A phenylalanine on one helix of the target, a DUF1492 domain-containing protein from Weissella, offers its ring to a cluster of binder side chains. The site around it mixes nonpolar patches with lysines and acidic residues. The binder is a helical miniprotein of 78 residues. All structures and binding effects described here are computed predictions, not laboratory measurements.

Target sequence: MEEFDKETLNRAKKYLADDYQRMQQKAALYKVLPAAVSFDGDGIRSGSIDNKMDERFADYVASKTFVEAIDLVFEAMTNDARRHKDILIDVYQKHLQDWQVMERVDQSKSSYYRNKKSALVEFMDLYRPIKTFED

Starting binder: SEAEAELLQLAVKARGIASIAREAKAGKIKLTPSQKQKLLRRVESLMEKQKEVFERSGLTSPELQALFKEINEILRNL

Folding the sequences together gives this model.
């Protein structure tokens, strides 16, 4: 029986349930926020406005990079009978509830939760070398 | 290996820039000339880092090279 480290599971959940969602939201918000680049005809920009625009763009680039890191890990995950890839995509990308995912992957409750935990461990093993943020 | 990990980190960063370039090409965002230039400089920096990894290890990434080509084509035609 493979031993699952509690700290590893908690880190994976933080990245997938919290950070992944937050970075997707930040990227979407950038596209709808007023850019503050619409100066009236004089063309004079405040230094405070320029700094805020640069910070927002840097946040946008970082958000896109993080989302791509997570998506790259999903692309690389094992997709055998345990259904690791399908489970994590359904839960964290599609936001389905566990009972919905159990039906979609055709697994008993006990098998599903065991496979979800092993999926989170595999996620961390693949993510660690490409991590773009410090904890 | 360390070189493989470096190429993966470069690929993640290049994919992030490519995603932004594709959205700009699609009209979903607008890039100022300064923002476009910042992205191009970051791509150049990533290309230099890939060259350093190759010189040290002999490893290359065709995917990364294709990403660099796509990003440059998009940003230079915006």
């Amino acid at each position: 029986m493979e031993e699952f480290d509690k700290e590893t599971l908690n880190r994976a959940k933080k990245y997938l349930a919290d950070d992944y969602q937050r970075m997707q939201q930040k990227a979407a918000l950038y596209k709808v926020l007023p850019a503050a680049v619409s100066f009236d005809g004089d063309g004079i920009r405040s230094g405070s406005i320029d700094n805020k625009m640069d910070e927002r763009f840097a946040d946008y680039v970082a958000s896109k990079t993080f989302v791509e890191a997570i998506d790259l890990v999903f692309e690389a995950m094992t997709n055998d009978a345990r259904r690791h890839k399908d489970i994590l995509i359904d839960v964290y990308q599609k936001h389905l509830q566990d009972w919905q995912v159990m039906e979609r992957v055709d697994q008993s409750k006990s098998s599903y939760y065991r496979n979800k935990k092993s999926a989170l461990v595999e996620f961390m093993d693949l993510y660690r070398p490409i991590k773009t943020f410090e904890d | 290996s360390e070189a493989e990990a470096e190429l993966l980190q470069l690929a993640v960063k290049a994919r992030g820039i490519a995603s932004i370039a594709r959205e700009a090409k699609a009209g979903k965002i607008k890039l100022t000339p300064s923002q476009k230039q910042k992205l191009l400089r970051r791509v150049e920096s990533l290309m230099e880092k890939q060259k350093e990894v190759f010189e040290r290890s002999g490893l290359t990434s065709p995917e990364l090279q294709a990403l660099f080509k796509e990003i440059n084509e998009i940003l230079r035609n915006l």

The binder's second helix and the loop before it cover that ring, target Phe57, while its first helix runs from target Ile130 to Tyr60. Each design changes the best binder so far, called the reference, which is initially the starting sequence.

## Design 1: V12D and I29Y

Binder Val12, in the first helix, rests against target Thr65, Ala69 and Ile130, and loop residue Ile29 meets target Lys31 and Tyr60. The V12D, I29Y variant is predicted to lose much of its affinity. No reliable bound arrangement emerges. Burying a carboxylate at position 12 is a plausible cause, although the changes are not separated.

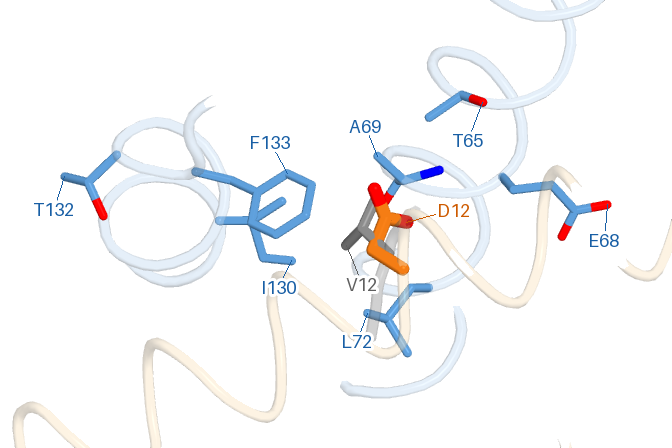
V12D near target Thr65, Ala69 and Ile130, with the old side chain gray, the new one orange and target residues blue. Throughout, dashed lines are the polar contacts of just the one model drawn; only those that persist from model to model count as bonds in the text.

## Design 2: L8Y and K38R

Binder Leu8 touches target Ile130, and Lys38, in the second helix, forms a salt bridge with target Asp54. The predicted result of L8Y with K38R is probably a loss in affinity. The tyrosine adds target Leu72 and Pro129, and the arginine keeps the bridge, but binder Val12 leaves target Thr65. The larger ring may shift the first helix.

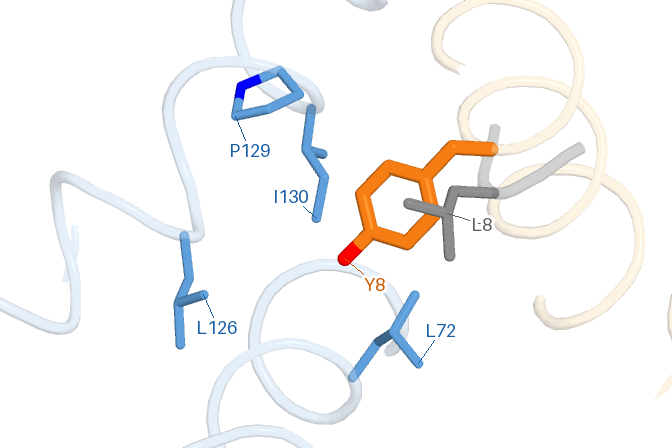
L8Y beside target Leu72, Pro129 and Ile130.

## Design 3: L39N and R42L

In the second helix, Leu39 lies against target Phe57, while Arg42 only grazes target Val61. Consider L39N with R42L, a pair that greatly worsens modelled binding. The binder cannot be placed with confidence. A polar amide probably covers the aromatic ring poorly, though R42L may contribute.

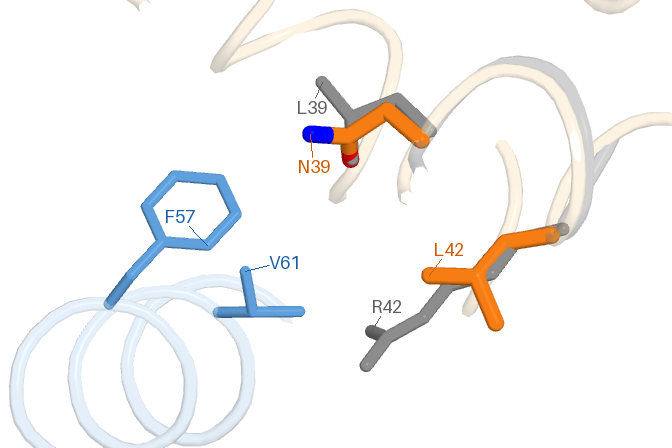
L39N and R42L with target Phe57 and Val61.

## Design 4: Q35A and L39S

Binder Gln35 and Leu39 both contact target Phe57. Taken together, Q35A and L39S may well make binding far weaker than the reference's, according to the prediction. The complex has no dependable geometry. Shortening both side chains presumably uncovers the ring.

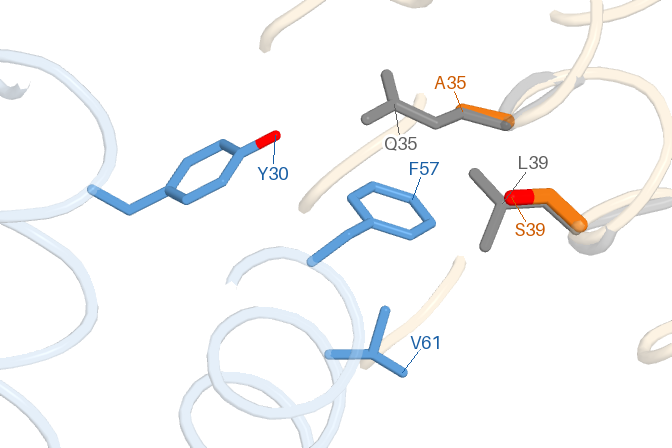
Q35A and L39S, overlaid on the reference pose, with target Tyr30, Phe57 and Val61.

## Design 5: I20R and L39F

Ile20, in the first helix, sits among target Tyr60, Val61 and Lys64, and Leu39 adjoins target Phe57. Upon I20R and L39F, the complex is expected to form far less readily. Its structure is uncertain. Arginine may be repelled by target Lys64, phenylalanine may crowd the target's ring, or both.

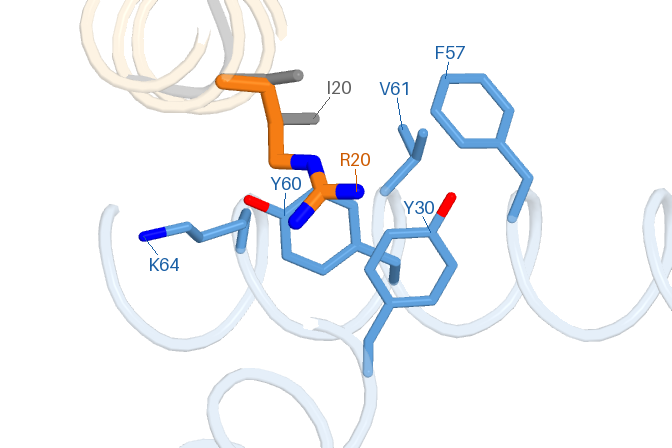
I20R, overlaid on the reference pose, with target Tyr60, Val61 and Lys64.

## Design 6: R15M

Arg15, in the first helix, forms salt bridges with target Glu68 and Glu75. The binder with R15M is predicted to bind less avidly than the reference. Methionine touches target Leu72 and binder Ser19 gains a hydrogen bond to target Glu68, while Val12 loses target Thr65. The gains apparently cannot replace charge pairing on this acidic patch.

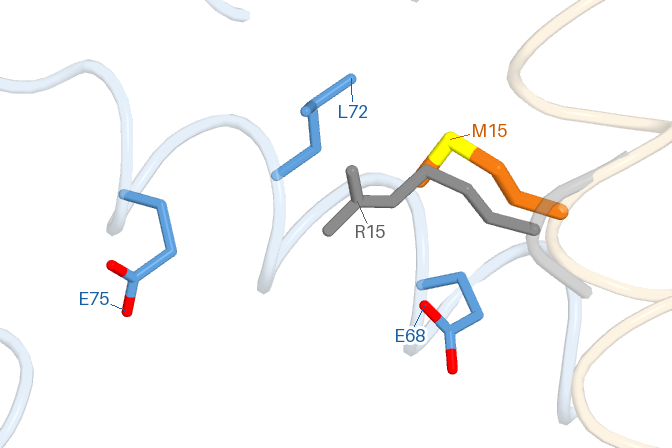
R15M facing target Glu68, Leu72 and Glu75.

## Design 7: V12Q and E23Q

Binder Val12 occupies the patch around target Ala69. Further along the helix, Glu23 pairs with target Lys31 and Lys64 and hydrogen bonds to Tyr60. The V12Q, E23Q variant suffers a large loss of computed affinity. No trustworthy pose remains. A polar group in the patch and removal of the negative charge could each be costly.

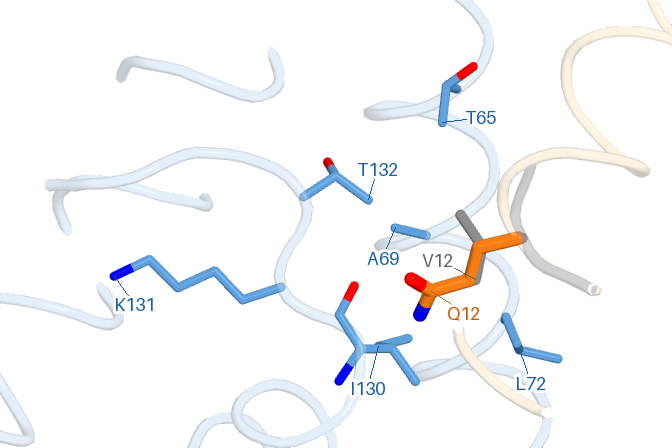
V12Q, overlaid on the reference pose, with target Thr65, Ala69 and Ile130.

## Design 8: I20Y

Binder Ile20 fits against target Tyr60, Val61 and Lys64. The likely reading of I20Y is a large loss in predicted affinity. This change alone leaves the binder without a well-defined placement, suggesting that a space suited to a compact branched side chain cannot take a phenol ring.

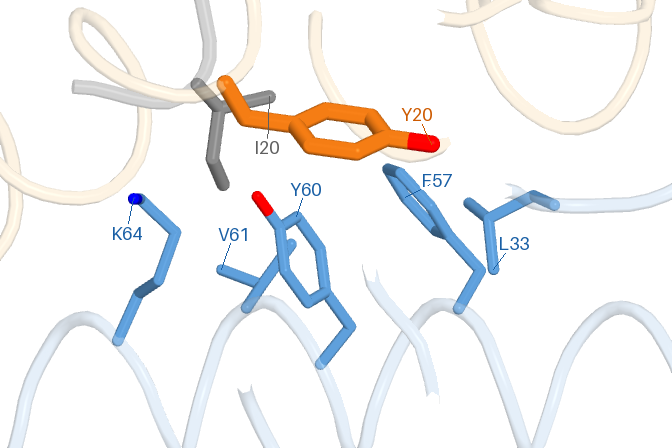
I20Y among target Phe57, Tyr60, Val61 and Lys64.

## Design 9: K28E

Lys28, in the binder's loop, makes no lasting contact with the target. Consider K28E, which improves modelled binding. The glutamate forms a salt bridge with target Lys31, and binder Glu23 now also rests against that lysine. Reversing the charge probably turns an unhelpful neighbor into a partner. K28E is carried forward in the new reference.

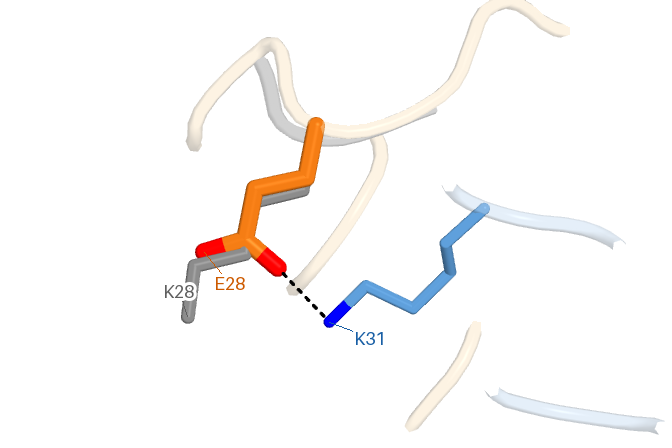
K28E beside target Lys31.

## Design 10: E23N

Binder Glu23 bridges target Lys31 and Lys64 and hydrogen bonds to Tyr60. Taken alone, E23N is predicted to make binding less tight than the reference's. Asparagine retains the hydrogen bond but neither salt bridge, which suggests that the glutamate's charge and reach matter.

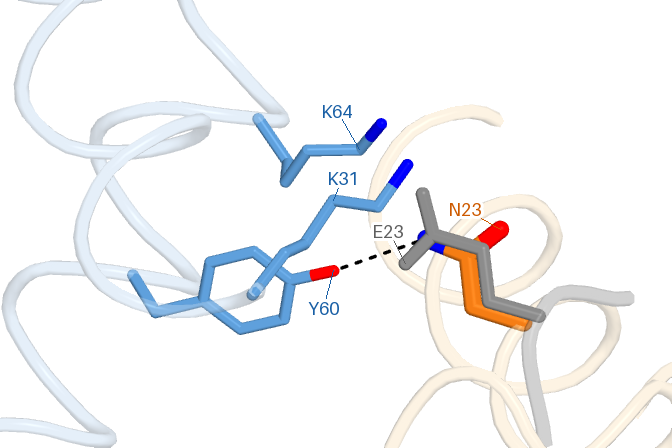
E23N with target Lys31, Tyr60 and Lys64.

## Design 11: I20W and K38H

Binder Ile20 nestles beside target Tyr60 and Val61, and Lys38 pairs with target Asp54. Upon I20W and K38H, the modelled complex forms far less readily. Its contacts cannot be assigned reliably. Given the result for I20Y, the bulky indole is the likelier cause, but histidine may add to the loss.

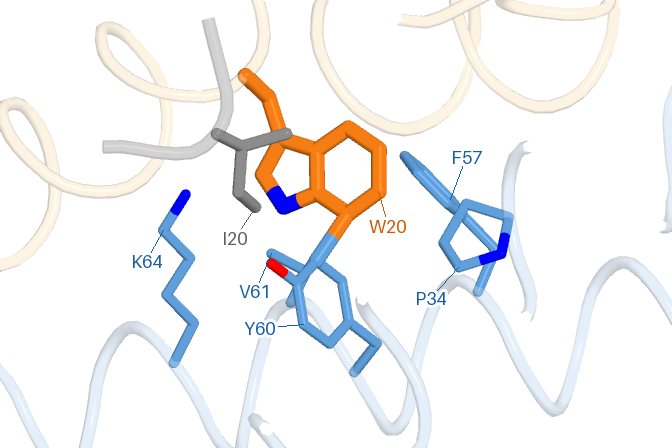
I20W among target Phe57, Tyr60, Val61 and Lys64.

## Design 12: I29F

In the reference, loop residue Ile29 leans on target Lys31. The binder with I29F is expected to bind less avidly. The ring lies against target Tyr30 and Tyr60 instead, and binder Gln35 gains a hydrogen bond to Tyr30. However, binder Glu23 loses its packing against target Lys31, and Gln9 its hydrogen bond to the backbone of target Pro129. Accommodating the ring may disturb the wider fit.

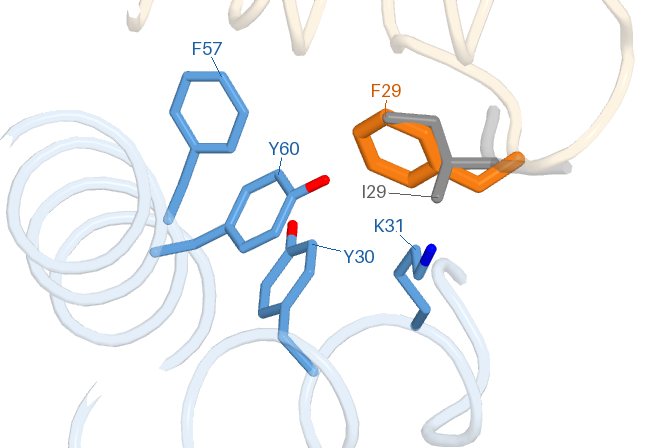
I29F near target Tyr30, Lys31 and Tyr60.

## Design 13: S19D

Ser19, in the first helix, hydrogen bonds to target Lys64. The S19D variant loses predicted affinity. Aspartate touches the lysine without that bond and lies close to target Glu68. Repulsion from the glutamate probably outweighs any attraction to the lysine.

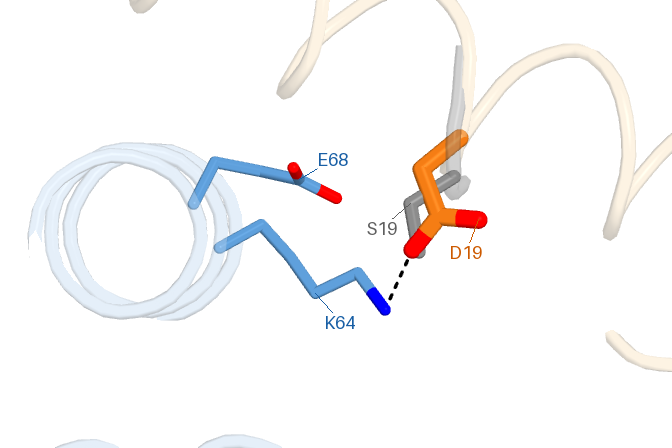
S19D with target Lys64 and Glu68.

## Design 14: K38A and N72Q

Binder Lys38 pairs with target Asp54, whereas Asn72, in the third helix, has no persistent target partner. For K38A with N72Q, the prediction is probably no real difference. Neither new residue engages the target, so this salt bridge seems dispensable, as exposed ones often are. The reference is unchanged.

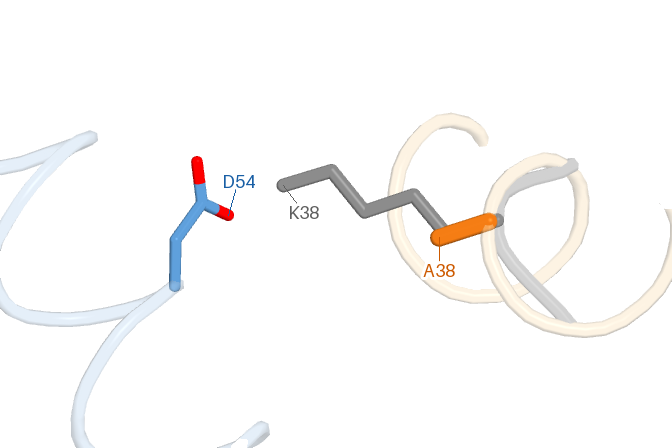
K38A opposite target Asp54.

## Design 15: G16A and S34K

Gly16, in the first helix, only brushes target Lys64, Thr65 and Glu68, and Ser34, in the second, makes no steady contact. Consider G16A with S34K, a pair that improves computed binding. Alanine settles against target Lys64 and Thr65, while Lys34 takes over target Asp54 from binder Lys38. Binder Arg15 loses its bridge to target Glu68. The methyl group may fill a gap and steady the helix, but either change could supply the gain. Both enter the reference.

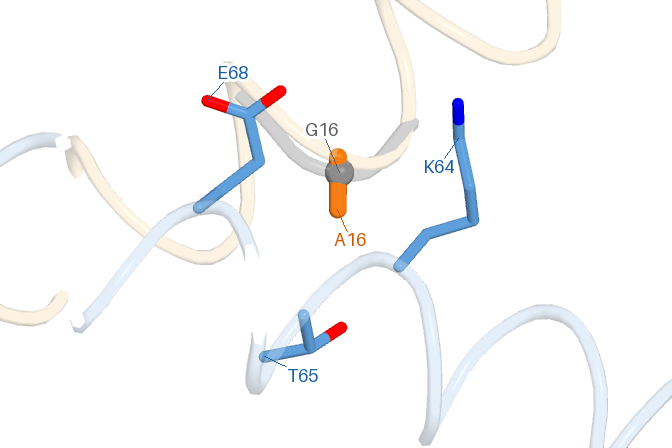
G16A facing target Lys64, Thr65 and Glu68.

## Design 16: E23K

Binder Glu23 still engages target Lys31, Tyr60 and Lys64. Taken alone, the E23K variant may well bind less tightly than the reference, by prediction. The salt bridges and hydrogen bond disappear, and the new positive charge sits near target Lys31. As with E23N, the inference is that this position needs an acid.

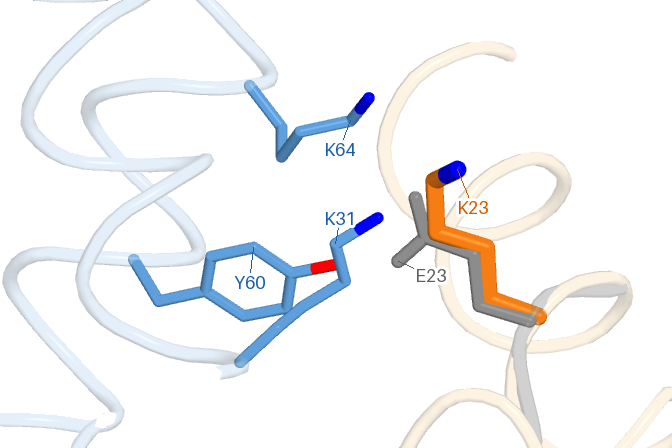
E23K with target Lys31, Tyr60 and Lys64.

## Design 17: A11L and V12Y

Binder Ala11 has no stable target contact, while Val12 touches target Thr65, Glu68, Ala69 and Ile130. Upon A11L and V12Y, the complex is predicted to form more readily. Tyrosine keeps those contacts, reaches target Leu72 and hydrogen bonds to the backbone of Ile130. Leu11 merely skims target Leu72, so the tyrosine seems the likelier contributor, though it is not tested alone.

Elsewhere, binder Ala5 meets target Pro129, Gln9 trades its backbone hydrogen bond at target Pro129 for one at Lys131, and Ile29 loses target Tyr60. Both changes are carried forward.

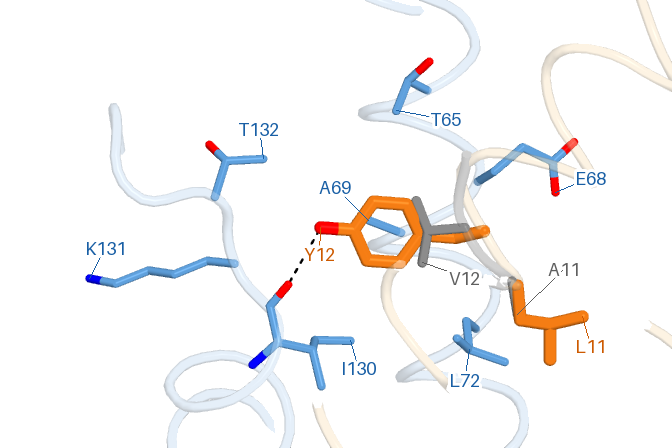
V12Y and A11L near target Thr65, Ala69, Leu72 and Ile130.

## Design 18: L8M and L31T

Binder Leu8 contacts target Leu72 and Ile130, and loop residue Leu31 contacts target Phe57. The binder with L8M and L31T is expected to bind about as avidly as the reference. Both replacements keep the same partners, and binder Ile20 now reaches target Phe57. These positions appear to tolerate modest changes that preserve packing. Neither change is retained.

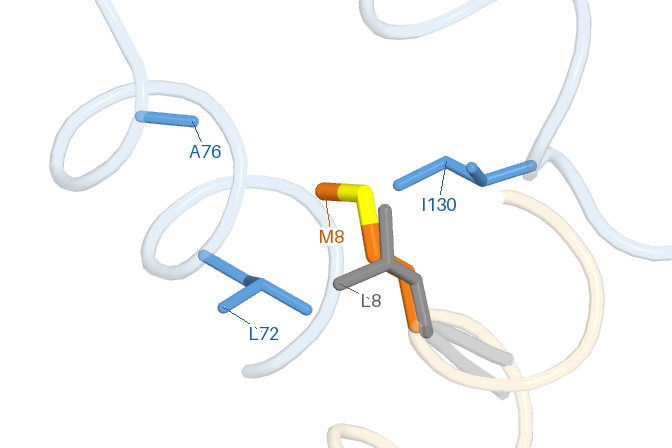
L8M beside target Leu72, Ala76 and Ile130.

## Design 19: Q9I and I20Y

Binder Gln9 hydrogen bonds to the backbone of target Ile130 and Lys131, and Ile20 meets target Tyr60, Val61 and Lys64. The Q9I, I20Y variant loses a great deal of predicted affinity. Isoleucine touches target Phe133 but cannot make the glutamine's bonds, and binder Tyr12 loses its bond to target Ile130. Tyr20 keeps the old neighbors and even hydrogen bonds to the backbone of target Tyr60 and Val61. Since I20Y was damaging alone, its bulk probably still carries a cost, perhaps compounded by the lost bonds.

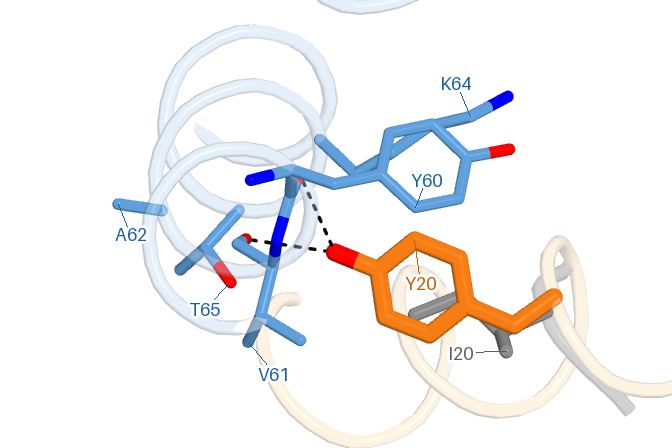
I20Y with target Tyr60, Val61, Lys64 and Thr65.

## What the target asks of a binder

The best binder is design 17, which carries A11L, V12Y, G16A, K28E and S34K. It is predicted to bind far better than the starting sequence, with a confidently modelled interface.

Final binder: SEAEAELLQLLYKARAIASIAREAKAGEIKLTPKQKQKLLRRVESLMEKQKEVFERSGLTSPELQALFKEINEILRNL

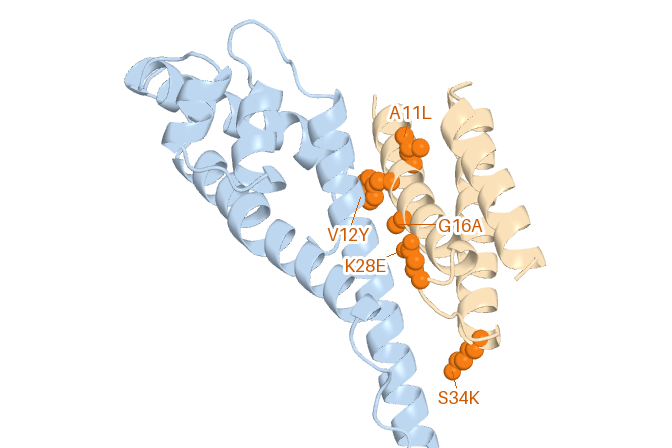
The whole final complex, with the target pale blue, the binder pale orange and side chains that differ from the start as orange spheres.

The predictions favor a first helix that fits closely against the target. Position 20 suits a compact isoleucine against target Tyr60, Val61 and Lys64. Position 12 has room for a tyrosine reaching the backbone of target Ile130, alongside the hydrogen bonds of binder Gln9, and alanine fits at 16, although Tyr12 and Ala16 each arrived with another change. Target Phe57 appears best covered by leucine at binder position 39, with Leu31 and Gln35 beside it, but that inference also rests on paired changes.

Around this core, the predictions favor complementary charges: glutamates at binder positions 23 and 28 for the target's lysines, and arginine at 15 for the acidic patch at target Glu75. Neutral serine suits position 19, between opposite target charges, while the bridge from position 38 seems optional. The changes to avoid are large side chains at 20, aspartate or glutamine at 12, small polar residues or phenylalanine at 39, aromatic rings at 8 and 29, an acid at 19, and loss of the charge at 15 or 23.